Engineer: The target is an SseB protein N-terminal domain-containing protein from Longimicrobium, possibly a single domain of it: MNNPEDGNRSDATDAIRAARAGTLPVEQMLSTLLAAKVSVPLAEPPVMEGARMLSWKPATVTRDTDGEQFIVVFTDDKLDGQYAKWRPEYPIRLRVGGDWLMTVLPAGHGIIFNLGGGEILFEWSARDIQAYPTGRQA

The starting design is an 82-residue minibinder: MYKVKTSVGFASKYVDEYDEENFKTVFELFYEVKDEEELYKLLKETLERFGFDVDIDDIEPTIYAFKDEYIIKFEIEKVEEQ

Predicted complex (target, then binder):
């Protein structure tokens, strides 16, 4: 898994850690995540029309406090592998750029990066995603 | 066990055959399946979900399927059973 295109995934984990530690602006972390390749556990292959994803079944979690749903996404290979063992009903990994993921994200869903990761976990609510300016310059 | 990497993308409209330089991947899917029967099922299901109506007769390390400008590339690795 040492692919030159994978280097952005390592940078994305470092960006989350730095932002969580207060040493990187959140906006820079988000820009890095959108430029990185990330991994999404899926239950089955998506339904496609050409290159357009018509439907898909990503792993989700629900926040107890308000019922908000989050798509489970990984930038860290170790946590991704642990998740595969924990939830074998999601055996498939969709690997995409973060920016492409935003184009297929179900309305009203947030994204939770690196579930179970402590200092590298980042929860991006649907409200904050909707507020993120498209075309904003970093 | 088999590891399958599925790349989905499109070719430039000016190529008449697969060329990695002109293949633009939209996304990749990664699967692990236990045996050859599950492998055939996975490949068939993936092709059907992408709108292809083709059978896979033989398992090869690399398999291509084409429809219009869209390309599916399967890269299949048999992993030692533990």
């Amino acid at each position: 898994m040492n692919n030159p295109e994978d280097g952005n995934r390592s940078d994305a984990t470092d960006a989350i850690r730095a932002a969580r530690a207060g040493t990187l602006p959140v906006e820079q972390m988000l820009s890095t995540l959108l430029a990185a390749k990330v991994s999404v556990p899926l239950a089955e292959p998506p339904v496609m029309e050409g290159a357009r994803m018509l439907s898909w079944k990503p792993a989700t979690v629900t926040r107890d406090t308000d019922g908000e749903q989050f798509i489970v996404v990984f930038t860290d290979d170790k946590l991704d592998g642990q998740y595969a063992k924990w939830r074998p009903e999601y055996p498939i990994r969709l690997r995409v750029g973060g920016d492409w993921l935003m184009t297929v994200l179900p309305a009203g869903h947030g994204i939770i990066f690196n579930l179970g990761g402590g200092e590298i976990l980042f929860e991006w609510s649907a409200r904050d995603i909707q507020a993120y300016p498209t075309g904003r310059q970093a | 066990m088999y590891k399958v990497k599925t790349s989905v993308g499109f070719a430039s409209k000016y190529v008449d055959e697969y060329d990695e330089e002109n293949f633009k991947t939209v996304f990749e899917l990664f699967y692990e399946v236990k045996d050859e029967e599950e492998l055939y099922k996975l490949l068939k299901e993936t092709l059907e979900r992408f709108g292809f109506d083709v059978d896979i007769d033989d398992i090869e390390p690399t398999i291509y399927a084409f429809k219009d400008e869209y390309i599916i590339k399967f890269e299949i690795e048999k992993v030692e059973e533990q």

What is the site like?

Analyst: It is largely nonpolar. The target offers a strand from Ile92 to Val96, Trp100 on a helix, and a stretch of loop and strand including Pro45, Pro46, Val47, Met48, Gly50 and Ala51. All structures and outcomes here are computed, with no experiment to confirm them.

Engineer: What does L42M do in the binder's first helix?

Analyst: Predicted affinity rises sharply. The starting design has no reliable placement, whereas this mutant docks with Met42 against target Pro45 and Ile92. Methionine's flexible, unbranched chain may fit there better than leucine. The mutant becomes the parent, the base for further edits.

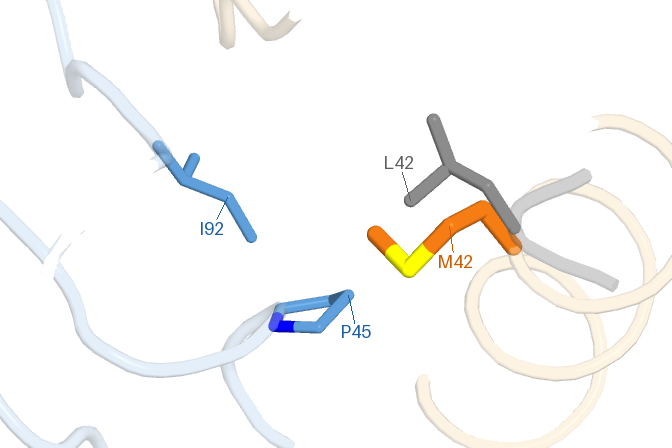
L42M beside target Pro45 and Ile92, with the old side chain gray, the new one orange and target residues blue. In every panel, a dashed line is a polar contact in that particular model; only those that persist from model to model count as bonds in the text.

Engineer: And R49N, further along that helix?

Analyst: Predicted affinity is about the same, so the parent stays. Asparagine loses arginine's salt bridge to target Glu44 but keeps the hydrogen bonds to the Pro45 and Met48 backbones. New contacts from binder Glu45 and Tyr70 may compensate.

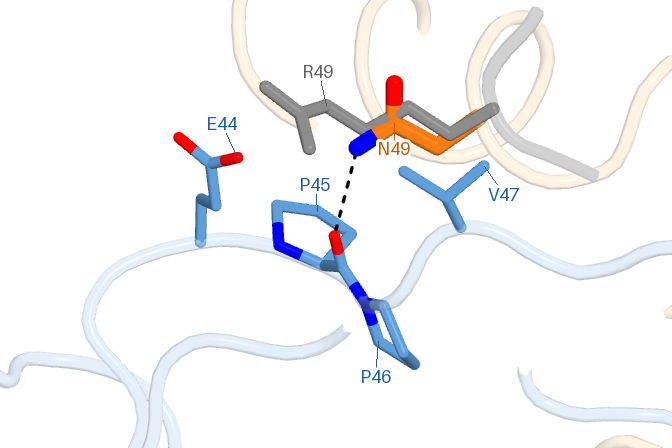
R49N with target Glu44, Pro45, Pro46 and Val47.

Engineer: What about Y14D, F27L, E45T and R49N together?

Analyst: They are predicted to improve binding, and all carry forward. On the binder's second strand, Leu27 keeps phenylalanine's contacts with target Met48, Leu94 and Trp100, but not Met53 or Val96. Binder Thr45 rests on target Pro45 and removes a negative charge near Glu44, plausibly easing repulsion. Binder Asn49 keeps its hydrogen bonds, and position 14 makes no lasting contact. No single edit can take the credit.

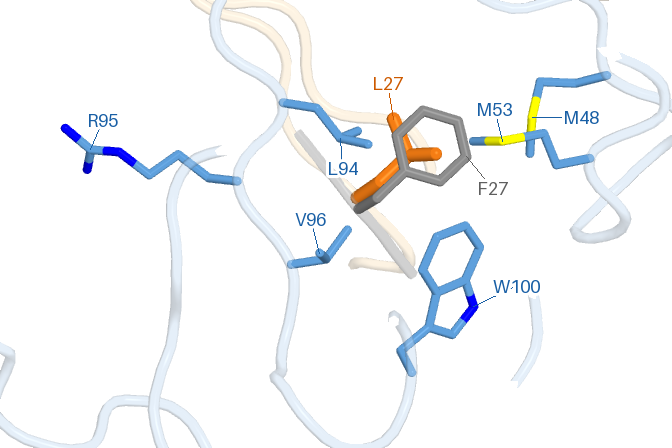
F27L among target Met48, Met53, Leu94, Val96 and Trp100.

Engineer: How does T46I fare with Y70F?

Analyst: Predicted affinity increases, making this the parent. Binder Ile46 still meets target Pro45, and Phe70, on the binder's fourth strand, still covers target Gly50 and Ala51, though binder Met42 leaves target Ile92. Both edits remove a hydroxyl, which may suit these nonpolar partners.

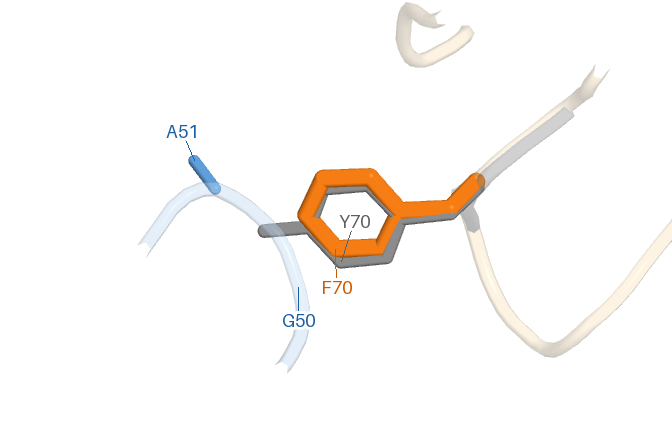
Y70F next to target Gly50 and Ala51.

Engineer: Suppose the edits are L27H, F30G, N49F and F70V.

Analyst: Predicted affinity falls steeply, with no dependable docking. Histidine brings polarity to Leu27's greasy patch, glycine removes the ring lying on target Arg95, phenylalanine lacks Asn49's hydrogen-bonding amide, and valine shortens the reach toward target Ala51. Any of these could contribute.

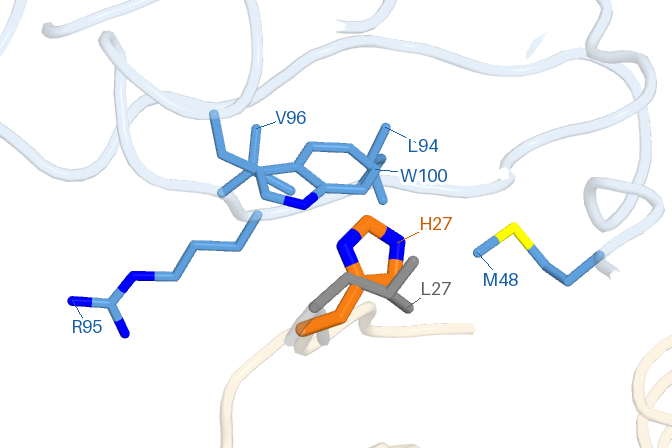
L27H laid onto the parent's pose, near target Met48, Leu94 and Trp100.

Engineer: What about L29A alone, in the second strand?

Analyst: It is predicted to impair binding severely, leaving no convincing complex. Binder Leu29 nestles against target Pro46, Ile92 and Leu94, bridging both segments of the site. Alanine is probably too small to fill that space.

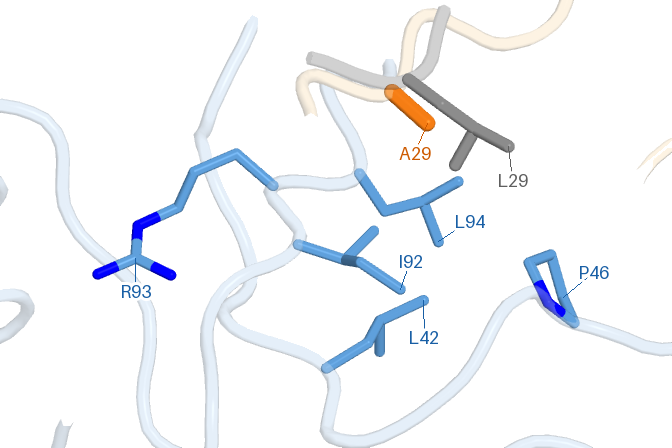
L29A amid target Leu42, Pro46, Ile92 and Leu94.

Engineer: And F30L paired with I46H?

Analyst: Predicted affinity decreases greatly, and the placement becomes uncertain. In the parent, Phe30 pairs its backbone with target Arg93 and lies against Arg95, while binder Ile46 touches target Pro45. Losing the flat ring, adding a polar histidine, or both may be responsible.

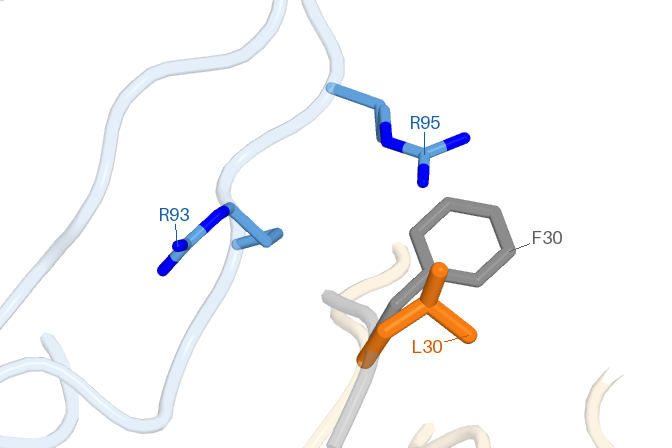
F30L alongside target Arg93 and Arg95.

Engineer: Does V26L change anything?

Analyst: Predicted affinity holds level, and the parent is kept. Either side chain reaches from the second strand to target Ala51 and Trp100, so the extra carbon finds no new partner.

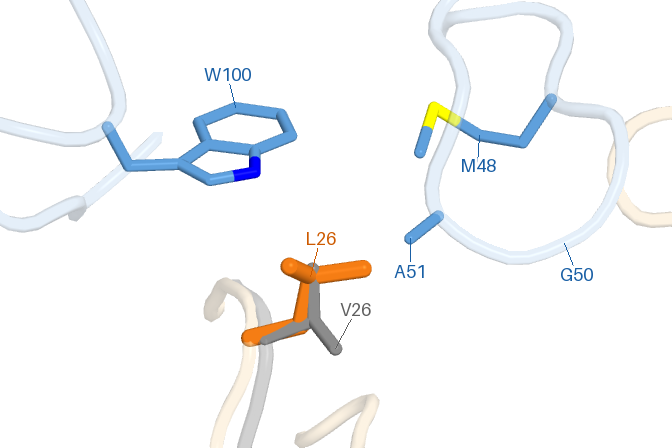
V26L near target Met48, Gly50, Ala51 and Trp100.

Engineer: What comes of L27R, N49D, G51L and F70L?

Analyst: Predicted affinity falls a long way, and no clear binding mode emerges. Binder Arg27 would push a charge among target Met48, Leu94 and Trp100, and binder Asp49 cannot donate a side-chain hydrogen bond as asparagine can. Both are plausible causes, but the two leucines cannot be excluded.

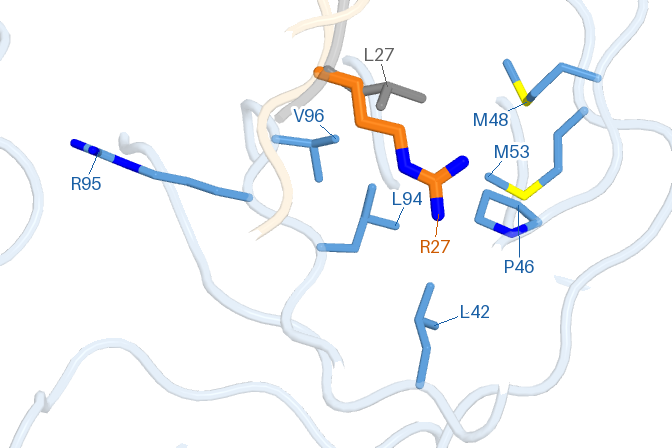
L27R laid onto the parent's pose, near target Met48, Met53, Leu94 and Val96.

Engineer: How about V26I, L29I, F30Y and N49D?

Analyst: The set is predicted to impair binding heavily, with no trustworthy docking. Each swap looks modest, but isoleucine branches closer to the backbone than Leu29, tyrosine adds a hydroxyl to Phe30, and aspartate puts a charge near the target's backbone. Their effects cannot be separated.

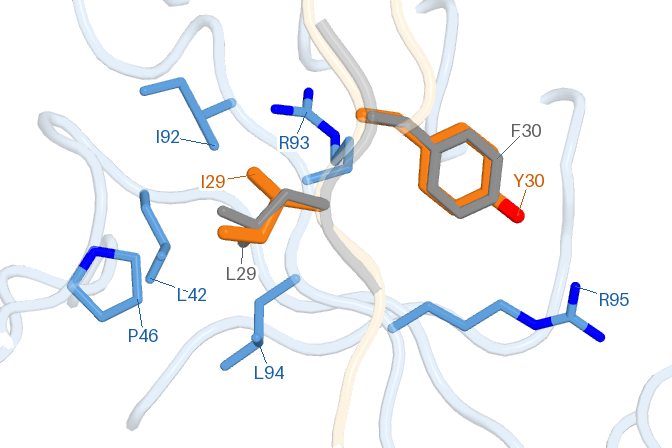
L29I and F30Y facing target Pro46, Ile92, Arg93, Leu94 and Arg95.

Engineer: What does G51Y do, in the loop after the helix?

Analyst: Predicted affinity hardly moves, so the edit is not kept. Glycine only grazes target Met48, while tyrosine lies against both Val47 and Met48, and binder Met42 regains target Ile92. The contacts do not explain why this brings no gain.

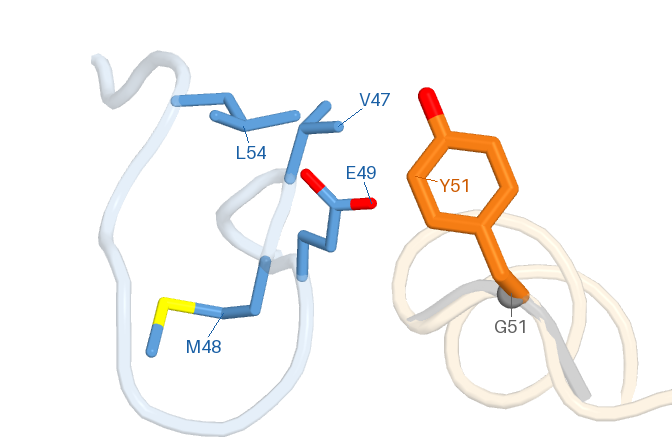
G51Y by target Val47, Met48, Glu49 and Leu54.

Engineer: And D35N with D57K?

Analyst: Predicted affinity is essentially unchanged, and the parent stands. Neither loop position engages the target steadily before or after, which probably explains why their charge matters little.

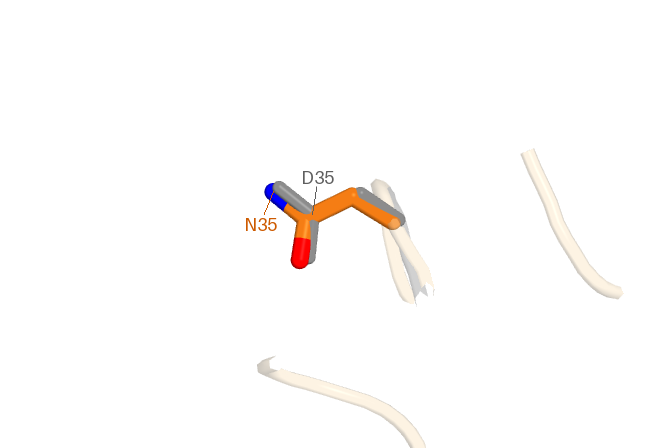
D35N, with no target residue close enough to draw.

Engineer: What about D16N?

Analyst: Predicted affinity again matches the parent's, and the edit is left behind. This binder loop residue has no persistent target contact as either acid or amide.

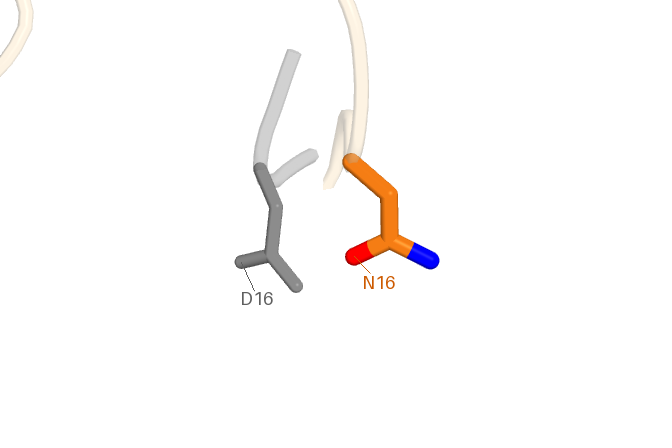
D16N, with no target residue within drawing range.

Engineer: How do Y31I and G51L do together?

Analyst: Predicted affinity decreases sharply. Ile31, on the binder's second strand, touches target Ile92 as tyrosine does, and binder Leu51 meets target Glu49 instead of brushing Met48. Binder Val26 loses target Trp100, while binder Met42 regains target Ile92. These small shifts do not readily explain so large a drop.

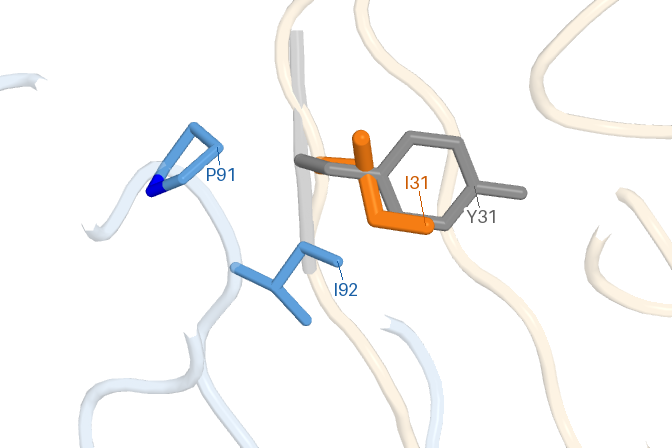
Y31I beside target Pro91 and Ile92.

Engineer: What if N49R restores the arginine?

Analyst: Predicted affinity stays about even, so the parent keeps Asn49. Arginine recovers the salt bridge to target Glu44 and touches more surface, but both residues hydrogen-bond to the Pro45 and Met48 backbones. Those shared bonds may matter more than the charge pair.

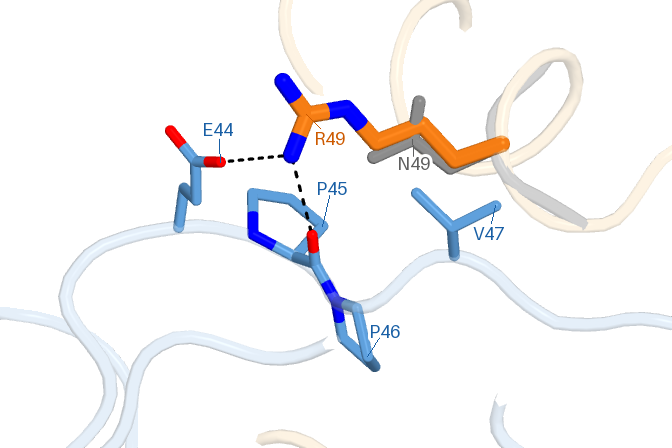
N49R with target Glu44, Pro45, Pro46 and Val47.

Engineer: And V26A plus F70V?

Analyst: Predicted affinity falls drastically, and the mutant lacks a settled position. The parent's Val26 and Phe70 both touch target Ala51, and reach Trp100 and Gly50 respectively. Shrinking both probably leaves that end of the site poorly covered.

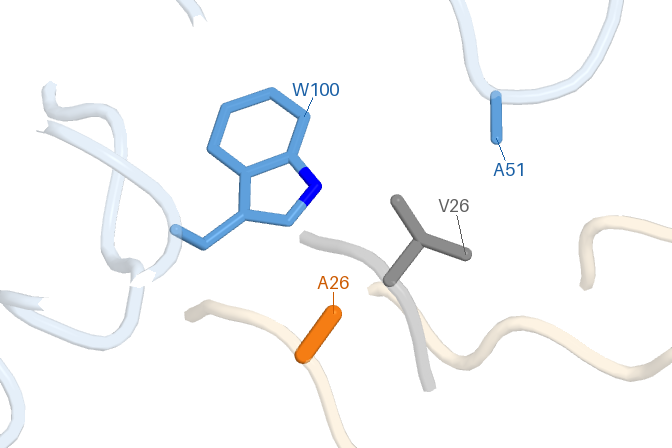
V26A laid onto the parent's pose, near target Ala51 and Trp100.

Engineer: What happens with Y31V and M42G?

Analyst: The pair is predicted to impair binding greatly, with no credible placement. In the parent, Tyr31 leans on target Ile92 and binder Met42 on target Pro45. Smaller residues may lose both contacts, and glycine may also loosen the helix.

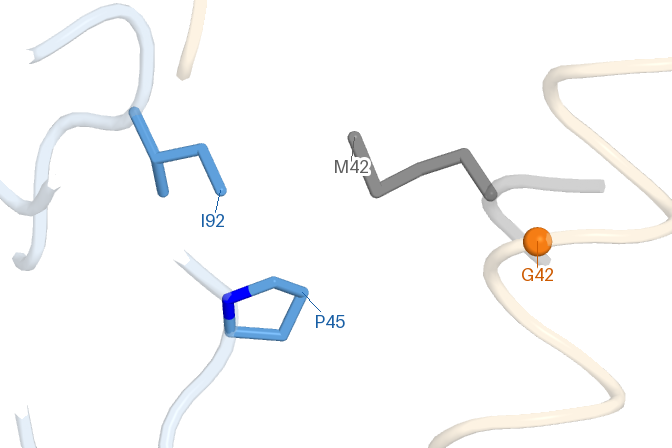
M42G laid onto the parent's pose, near target Pro45 and Ile92.

Engineer: What about I46T, N49R, F50H and D53E?

Analyst: Predicted affinity decreases, and the binder sits differently. The parent's helix presses Phe50 onto target Pro46 and Met48, whereas His50 meets target Val47, Leu54 and Ser55. Binder Thr46 trades target Pro45 for Glu44 and Val47. Binder Arg49 forms a salt bridge with target Glu44 but lacks the backbone hydrogen bonds, and position 53 remains unengaged. A more polar helix face may drive the shift.

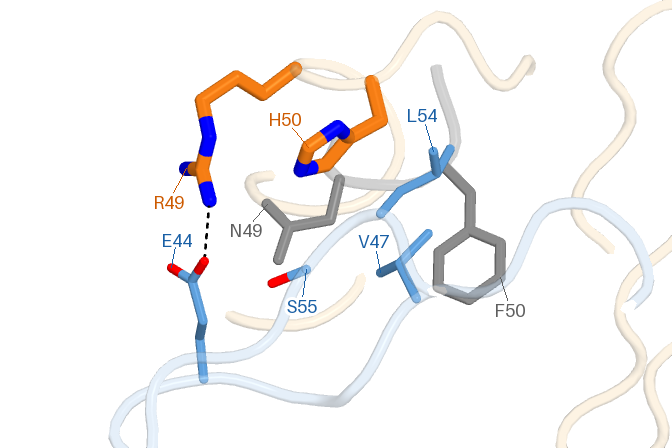
N49R and F50H near target Glu44, Val47, Leu54 and Ser55, with the parent laid onto the mutant's pose.

Engineer: Which design comes out best overall?

Analyst: The parent carrying Y14D, F27L, L42M, E45T, T46I, R49N and Y70F, with a confidently modelled interface and predicted affinity far above the start: MYKVKTSVGFASKDVDEYDEENFKTVLELFYEVKDEEELYKMLKTILENFGFDVDIDDIEPTIYAFKDEFIIKFEIEKVEEQ

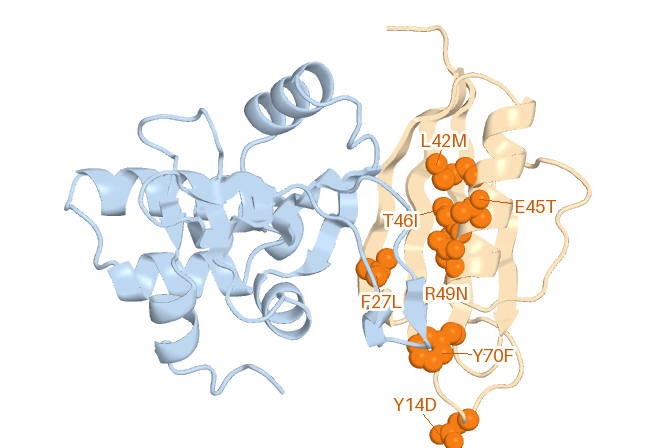
The whole final complex, with the target pale blue, the binder pale orange and side chains that differ from the start as orange spheres.

Engineer: So what does this target want from a binder?

Analyst: The predictions favor a paired strand surrounded by nonpolar packing. Binder Glu28 and Phe30 form backbone hydrogen bonds with target Arg95 and Arg93 respectively, and Glu28 adds a salt bridge to Arg95. Along that binder strand, Leu29 has the clearest individual support, accompanied by valine or leucine at 26, leucine at 27 and aromatic rings at 30 and 31.

On the binder's helix, they favor Met42, an uncharged residue at 45, nonpolar Ile46 and Phe50, and a hydrogen-bond donor, asparagine or arginine, at 49. Binder Phe70 completes the cover over target Gly50 and Ala51.

They argue against cutting these nonpolar side chains down further or replacing them with polar or charged ones, although most of that evidence comes from combined edits. Changing charges on loops away from the target brings no predicted benefit.